# Designing a minibinder against prephenate dehydratase

## The target and the starting design

The target is prephenate dehydratase from Negativicutes, an enzyme of phenylalanine biosynthesis; the sequence may be one domain of it. The binder is a 94-residue minibinder. Both the structures and the binding effects described here were computed from modelled complexes, not measured.

Target sequence: MSVLGFLGPCGTHSEEAAIYTNALFGNKWVLKAYRNIYDVLVAVHKGQIDCCLVPVENSIEGSVRITLDTLAHDVDLKVNMELVWKVHNQLMAKGKVKKITKLISHPQALAQCRGYINKNYPEAELIEVSSTAHAAELVASGMENAAAIASRRSAEIYKLTLLDKDIQDNCDNVTRFIFLSKREEYIGRQDPEKVMLICQMDGSKAGSLCAVLAEFAKYNINMTHIESRPNRRGLGNYMFFFEVEASPASKEHLECAIAAVKNKCFWLKDMGWFTVVKADK

Starting binder sequence: HDDWDDDDNELLRIARRLLRDNRDFQDALRQVRNNPGDVRRRVPVTLDKGGHTMRAAISFDRDDGEISVRIRFAGIDARSAMQFIAAVVEIARQ

Modelled complex:
Amino acid sequence: MSVLGFLGPCGTHSEEAAIYTNALFGNKWVLKAYRNIYDVLVAVHKGQIDCCLVPVENSIEGSVRITLDTLAHDVDLKVNMELVWKVHNQLMAKGKVKKITKLISHPQALAQCRGYINKNYPEAELIEVSSTAHAAELVASGMENAAAIASRRSAEIYKLTLLDKDIQDNCDNVTRFIFLSKREEYIGRQDPEKVMLICQMDGSKAGSLCAVLAEFAKYNINMTHIESRPNRRGLGNYMFFFEVEASPASKEHLECAIAAVKNKCFWLKDMGWFTVVKADK
Amino acid sequence: HDDWDDDDNELLRIARRLLRDNRDFQDALRQVRNNPGDVRRRVPVTLDKGGHTMRAAISFDRDDGEISVRIRFAGIDARSAMQFIAAVVEIARQ
Repeated sequence: MSVLGFLGPCGTHSEEAAIYTNALFGNKWVLKAYRNIYDVLVAVHKGQIDCCLVPVENSIEGSVRITLDTLAHDVDLKVNMELVWKVHNQLMAKGKVKKITKLISHPQALAQCRGYINKNYPEAELIEVSSTAHAAELVASGMENAAAIASRRSAEIYKLTLLDKDIQDNCDNVTRFIFLSKREEYIGRQDPEKVMLICQMDGSKAGSLCAVLAEFAKYNINMTHIESRPNRRGLGNYMFFFEVEASPASKEHLECAIAAVKNKCFWLKDMGWFTVVKADK
Repeated sequence: HDDWDDDDNELLRIARRLLRDNRDFQDALRQVRNNPGDVRRRVPVTLDKGGHTMRAAISFDRDDGEISVRIRFAGIDARSAMQFIAAVVEIARQ
């Protein structure tokens, strides 16, 4: 039995992203929710489950530190895909509803739409349920004077009418998820677009970082993201997370750059060469 | 620095001046250094080099006493990225 782990609880964007990912690969995995990111990453590392999808960055909240720290220190996994997940909350009902007195969704989705709800439905009863999909199901079953907040896909599945679109207060809320397994075995023949590298170097010396950056420059490797994190004990030793562009045309240069960078670090993890998928939901 | 030529050093000086003159960057840096609680600041920066415009976003996070610096770039060449990163690191260490 093949299992895809994700960060719970059910009904969150992490579950929705995991469902979307499973569909991309023909729904071949049983989905399993985990209480925290560390446990799901360790479960993949130990071979208890086959793969996982975890958040690595959110455009509002920043980097998901536990993901980065666990990947650096506690597990040996490969990134097979990045999934770019933009939040889209839709208001939906069964047919034409004259008066909406109840708004049903997961607590997270209700919180994301707080301004909209306060402006447009200030007197509506807010009913919290275990998932946005369940909210849509309840409204579809005939709950009177009710609307659900859920995805466009949920409206299609349950044959609900969209009353309003993209009602979340922050339209720029984007989560980057990474799809991880023990080996690079779930990505087909698609060409890579990005490489993630993790390394440790002496962060107290500007020369250490500059020497690494010079190798990327020497091989004309474009960097899209760099993040430094202290190694839990201040400025002495730093963890660096690099994301660099990859393509078939740059493969040889990038391999040379990575080898040269590895020689200038205490250690380097090549997290894998992967594609980026933007969810079209 | 020993692997850099005179052109690289000049571009580093330009980046240093840009960052020191950028009020949002300086305010963000002061907040991260001086405030004891959690801080999250994102500073967009534009650097012109040889007729090309570089866009970057510098994020400072302090959480649980730890400071992280994140830089996101939009389509820049590797040397410009190197020089800009070096300038950010140098100023942040002060």

In the starting model, the binder's third strand ran alongside a target strand. Binder residues Val69, Ile71 and Phe73 formed backbone-to-backbone hydrogen bonds with target Ser228, Ile226 and Thr224. Binder helix 3 lay over a greasy target patch, with Ala78, Met82 and Ile85 near target Leu213, Ala214 and Ala217. Charged binder residues lined the rim: Asp63 paired with target Arg65, Glu66 with target Arg229, and Arg70 and Arg72 with target Glu57. Each trial below changed the working design, meaning the best predicted binder so far.

## Trial 1: D61N

Asp61 sits on binder strand 2, where it made only slight contact with target Arg65. The mutation kept the side chain's size but removed its negative charge.

D61N was predicted to be harmless, neither helping nor hurting, and the working design stayed as it was. Asn61 had no steady contact with the target, while binder Asp64 formed a salt bridge with target Arg65. That replacement charge may be why so little changed.

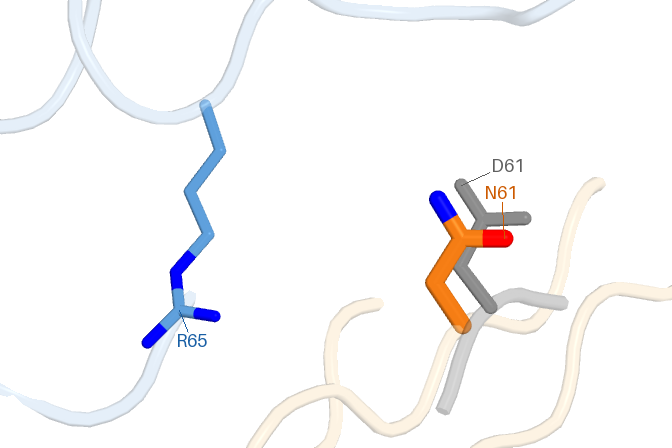
Close-up of D61N, with the old side chain in gray, the new one in orange and target residue Arg65 in blue. Only one of the repeated predictions is pictured each time, with dashes for its possible hydrogen bonds; the description keeps to bonds found in a majority of the models.

## Trial 2: R40F and R70S

Two mutations came together. On binder strand 1, Arg40 hydrogen-bonded to the backbone of target Ile60 and Glu61 and lay against Glu61. On strand 3, Arg70 formed a salt bridge with target Glu57 and rested on His225 and Glu227.

The pair was predicted to bind better, and both mutations were carried forward. Phe40 now covered target Ile60, Glu61 and Gly62, while Ser70 kept only its contact with Glu227. Binder Arg42 took up a salt bridge with Glu57. An aromatic ring beside Ile60 is a plausible source of the gain, but the two mutations were never separated, so neither can be credited.

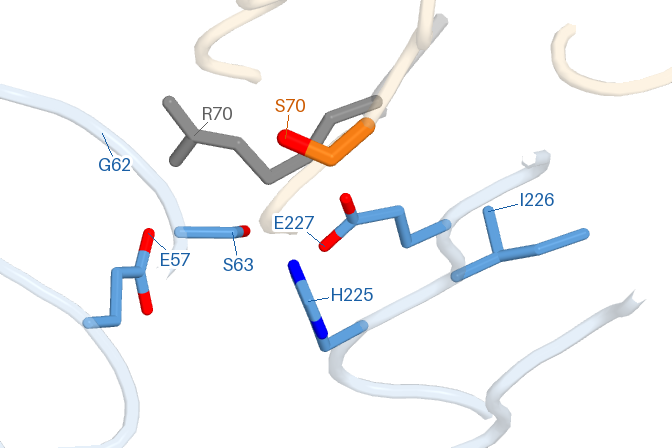
Close-up of R70S, with target residues Glu57, Gly62, Ser63, His225, Ile226 and Glu227.

## Trial 3: V69H and I71F

Both mutations fell on binder strand 3. Val69 and Ile71 held backbone-to-backbone hydrogen bonds with target Ser228 and Ile226, and the Ile71 side chain also lay against Ile226.

Together they performed about as well in silico as the working design, which was left unchanged. Both backbone pairings survived, though Phe71 lost the side-chain contact with Ile226. Farther along, binder Ala78 gained contacts with target Phe216 and Met223, while binder Ile85 lost Leu213. These gains and losses may have offset each other.

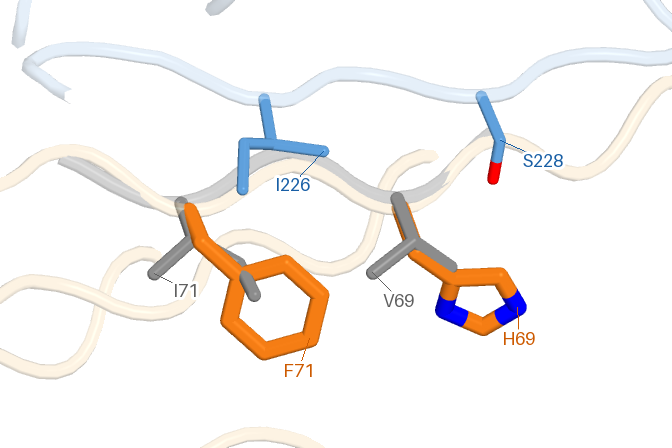
Close-up of V69H and I71F, with target residues Ile226 and Ser228.

## Trial 4: I76V

Ile76 lies in the binder loop between strand 3 and helix 3, where it made only slight contact with target Asn222. Valine is a slightly smaller side chain of the same greasy type.

I76V was predicted to stabilize the complex strongly, and it joined the working design. The backbone of Val76 now hydrogen-bonded with that of target Met223. Elsewhere, binder Asp3 reached target Ala211 and binder Arg79 reached Ala217. A slimmer side chain may let the loop settle closer, though the contacts alone do not prove it.

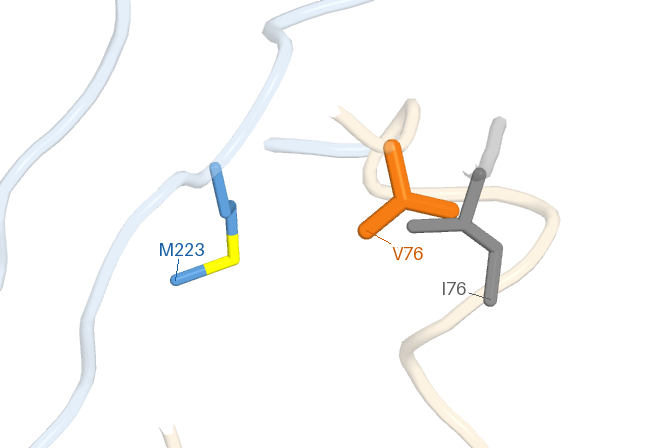
Close-up of I76V, with target residue Met223.

## Trial 5: V76A

The same loop position was trimmed again, from valine to alanine. Val76 held the backbone hydrogen bond with target Met223.

The result was predicted to be neutral, so Val76 was kept. Ala76 lost that hydrogen bond and only grazed target Asn222. Binder Asp3 also lost its contact with target Ala211 and its salt bridge with Lys264. Because these losses carried no predicted cost, the Met223 hydrogen bond is unlikely to explain the whole gain from I76V.

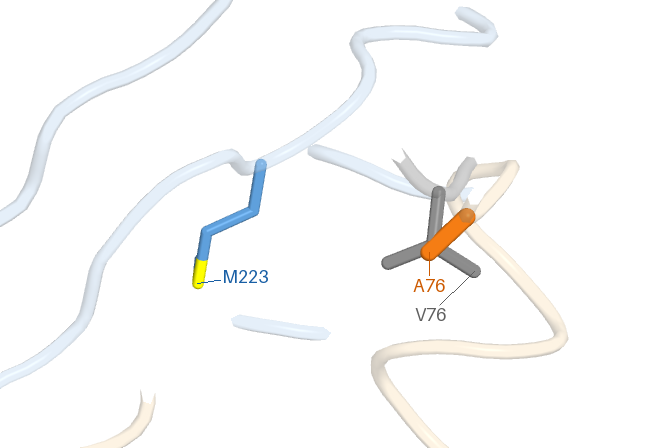
Close-up of V76A, with target residue Met223.

## Trial 6: H1G

His1 begins the binder's N-terminal loop and rested against target Ala206 and Cys210. Glycine removed the entire side chain.

H1G was a poorer predicted binder, and His1 stayed. Gly1 had no steady contact with the target, and neighboring binder residues Asp3 and Trp4 lost theirs with Ala211 and the Cys210 backbone. The likely reason is the loss of the imidazole ring's contact surface.

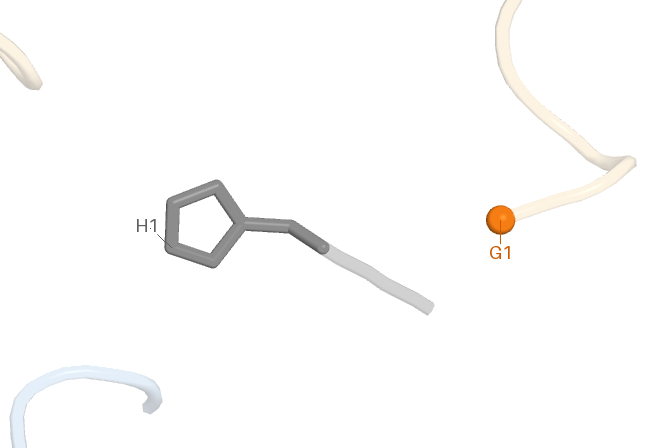
Close-up of H1G, with the old binder laid onto the new pose and no target residue close enough to be drawn.

## Trial 7: R93E

Arg93, near the end of binder helix 3, lay against the ring of target Tyr238. The mutation reversed its charge.

R93E was predicted to destabilize the complex severely, so Arg93 was retained. Glu93 lost Tyr238 and touched target Ser204 only lightly. A long, positively charged side chain can sit favorably against an aromatic ring, whereas a shorter, negative one is a poor substitute.

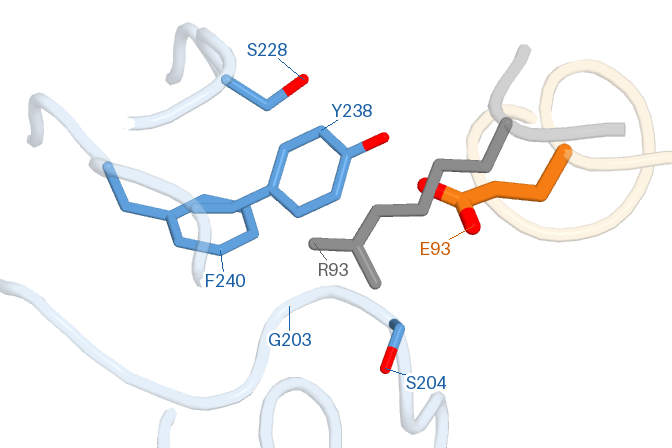
Close-up of R93E, with target residues Gly203, Ser204, Ser228, Tyr238 and Phe240.

## Trial 8: M82L

Met82 sits mid-helix on binder helix 3, against target Leu213. Leucine is similarly greasy but branched and less flexible.

The swap was predicted to be very harmful, and Met82 stayed. Leu82 still touched Leu213, so the local contacts do not explain the size of the drop. One possibility is that the branched side chain fits this patch less well than flexible methionine.

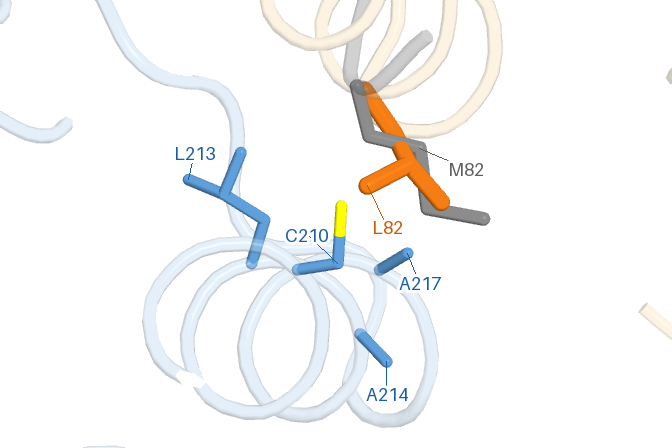
Close-up of M82L, with target residues Cys210, Leu213, Ala214 and Ala217.

## Trial 9: G75L

Gly75 lies in the same binder loop as Val76 and came only lightly near target Met223 and Glu245. Leucine added a large greasy side chain.

G75L underperformed the working design in silico and was not adopted. Leu75 made no steady contact with the target, and binder residues Asp3 and Trp4 lost contacts at the far end of the interface. The likely problem is bulk where there was little room for it.

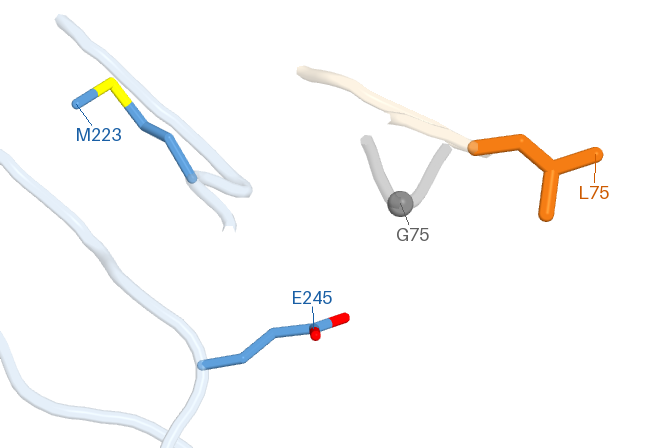
Close-up of G75L, with target residues Met223 and Glu245.

## Trial 10: D63F

Asp63, on binder strand 2, formed salt bridges with target Arg65 and Arg232, and its backbone hydrogen-bonded to Arg232. Phenylalanine replaced the charge with a ring.

The complex was predicted to bind worse, so Asp63 remained. Phe63 still lay against Arg65, but both salt bridges and the backbone hydrogen bond were gone. Between two positively charged target residues, losing a negative charge is a reasonable explanation.

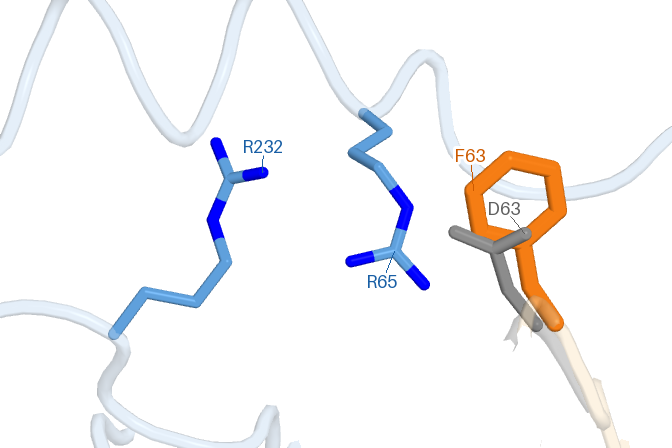
Close-up of D63F, with target residues Arg65 and Arg232.

## Trial 11: R93A

This trial returned to Arg93 and its contact with target Tyr238. Alanine removed most of the side chain without adding an opposite charge.

R93A was predicted to be harmful, though less severely than R93E, and Arg93 was kept. Ala93 had no steady contact with the target. Taken together, the two trials suggest that losing the arginine is costly and that a negative charge makes matters worse.

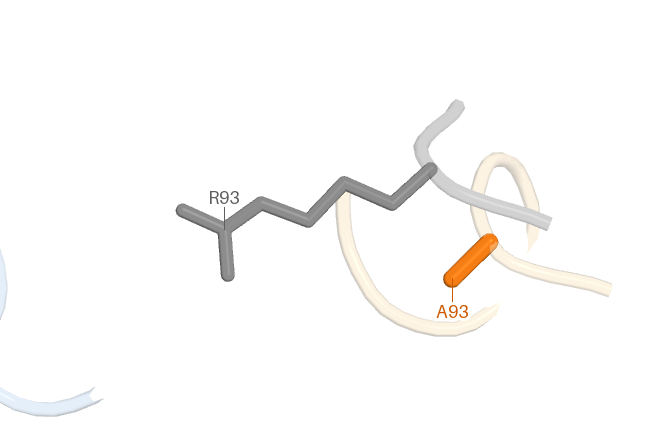
Close-up of R93A, with the old binder laid onto the new pose and no target residue close enough to be drawn.

## Trial 12: I71Q

Ile71, in the middle of binder strand 3, paired backbone to backbone with target Ile226 and lay against its side chain. Glutamine is polar but still long.

I71Q outperformed the working design in silico and was carried forward. Gln71 kept both contacts with Ile226. Elsewhere, binder Trp4 gained contact with target Leu213, and binder Arg72 gained a hydrogen bond to His225. The contacts at position 71 did not change, so they leave the improvement unexplained.

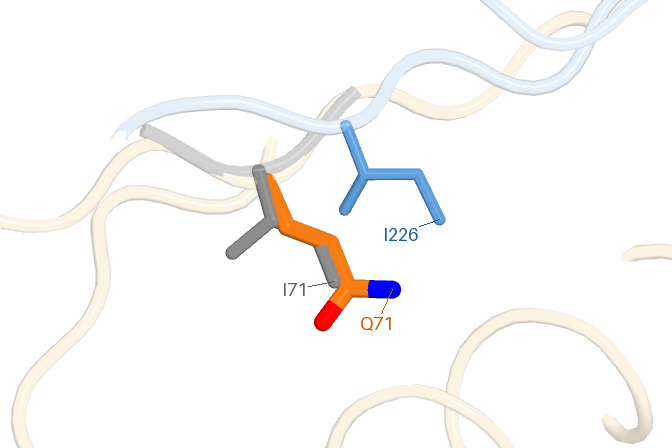
Close-up of I71Q, with target residue Ile226.

## Trial 13: F73V

Phe73, farther along binder strand 3, paired backbone to backbone with target Thr224 and covered it with its ring. Valine is much smaller and not aromatic.

F73V was predicted to be far worse, and Phe73 stayed. Val73 kept the backbone pairing but lost the side-chain contact with Thr224. The missing aromatic surface is the likeliest local cause.

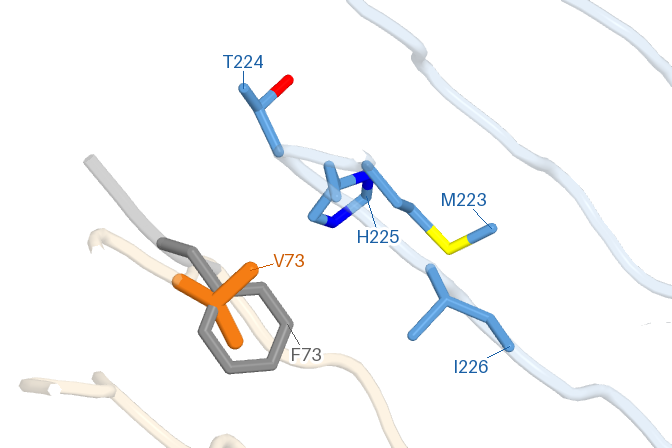
Close-up of F73V, with target residues Met223, Thr224, His225 and Ile226.

## Trial 14: S68P and M82A

Two mutations were combined. Ser68, at the start of binder strand 3, lay against target Arg229, and Met82 on helix 3 lay against target Leu213.

The pair was predicted to destabilize the complex severely, and neither mutation was kept. Pro68 touched Ser228, Arg229 and Pro230 only faintly, while Ala82 still reached Leu213. Proline cannot donate a backbone hydrogen bond, and alanine offers less greasy surface than methionine. Either could contribute, but the trial cannot separate them.

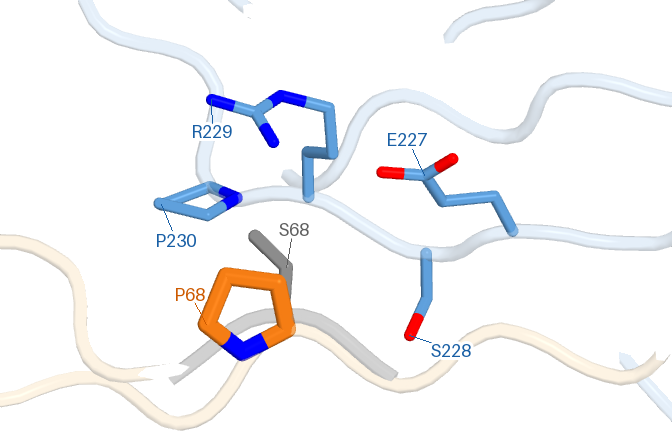
Close-up of S68P, with target residues Glu227, Ser228, Arg229 and Pro230.

## Trial 15: G75S

Gly75 was changed again, this time to small, polar serine. The glycine only brushed target Met223, Thr224 and Glu245.

G75S was predicted to make no real difference, so Gly75 remained. Ser75 formed a hydrogen bond with Glu245, yet this brought no predicted gain. Its small size may explain why it was tolerated when leucine was not.

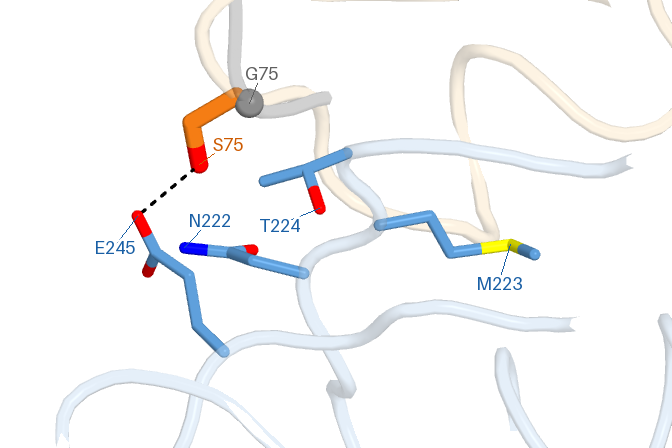
Close-up of G75S, with target residues Asn222, Met223, Thr224 and Glu245.

## Trial 16: D61Q

Asp61 now formed a salt bridge with target Arg65. Glutamine is longer and uncharged.

D61Q ranked level with the working design in silico, and Asp61 was kept. Gln61 gave up the salt bridge but lay against target Gly62, and its side chain hydrogen-bonded to the backbone of Ser63. One set of polar contacts seems to have replaced another.

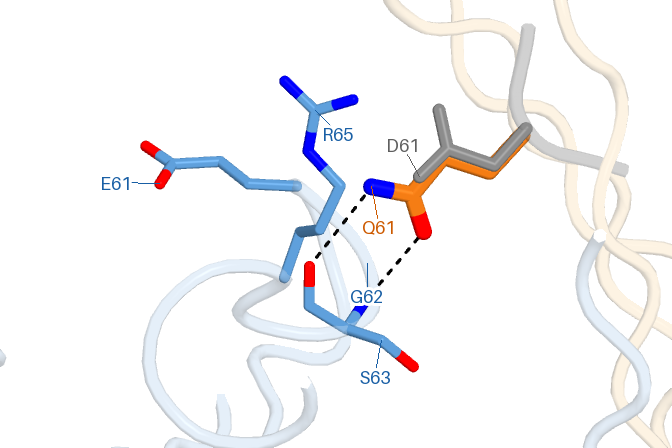
Close-up of D61Q, with target residues Glu61, Gly62, Ser63 and Arg65.

## The final design

The best predicted binder was the working design from Trial 12, carrying R40F, R70S, I71Q and I76V. It is predicted to bind far better than the starting design.

Final binder sequence: HDDWDDDDNELLRIARRLLRDNRDFQDALRQVRNNPGDVFRRVPVTLDKGGHTMRAAISFDRDDGEISVSQRFAGVDARSAMQFIAAVVEIARQ

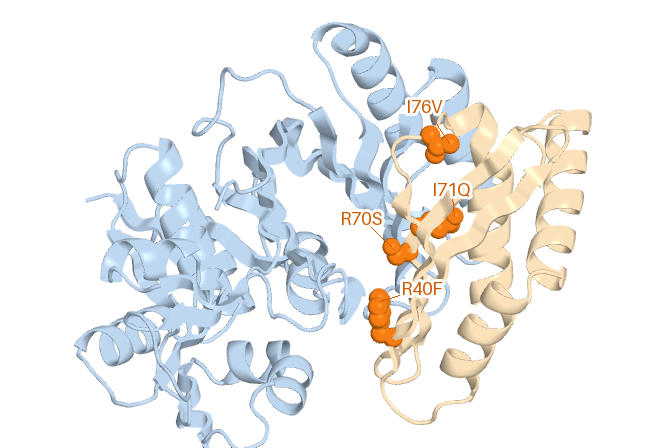
The whole final complex, with the target in pale blue, the binder in pale orange and the side chains that differ from the start as orange spheres.

## What this target wants from a binder

The predictions favor a binder strand that pairs with target residues 224 to 228. Position 73 needs a large aromatic side chain over Thr224. Position 71 accepts glutamine, which was predicted to be better than isoleucine.

On helix 3, the predictions favor methionine at position 82 against Leu213; even leucine was predicted to be costly. Position 93 calls for arginine beside Tyr238, and a negative charge there should be avoided. At the N-terminus, His1 is worth keeping for its contact with Ala206 and Cys210.

Near target Arg65 and Arg232, position 63 favors aspartate over a greasy ring. Position 61 is more forgiving, since asparagine and glutamine were both predicted to be harmless. In the loop, position 75 should stay small, and position 76 favors valine over isoleucine, with alanine about equal to valine.

Some lessons remain tied together. Phe40 and Ser70 are favored as a pair, and proline at 68 was tested only alongside alanine at 82, so their separate effects are unknown.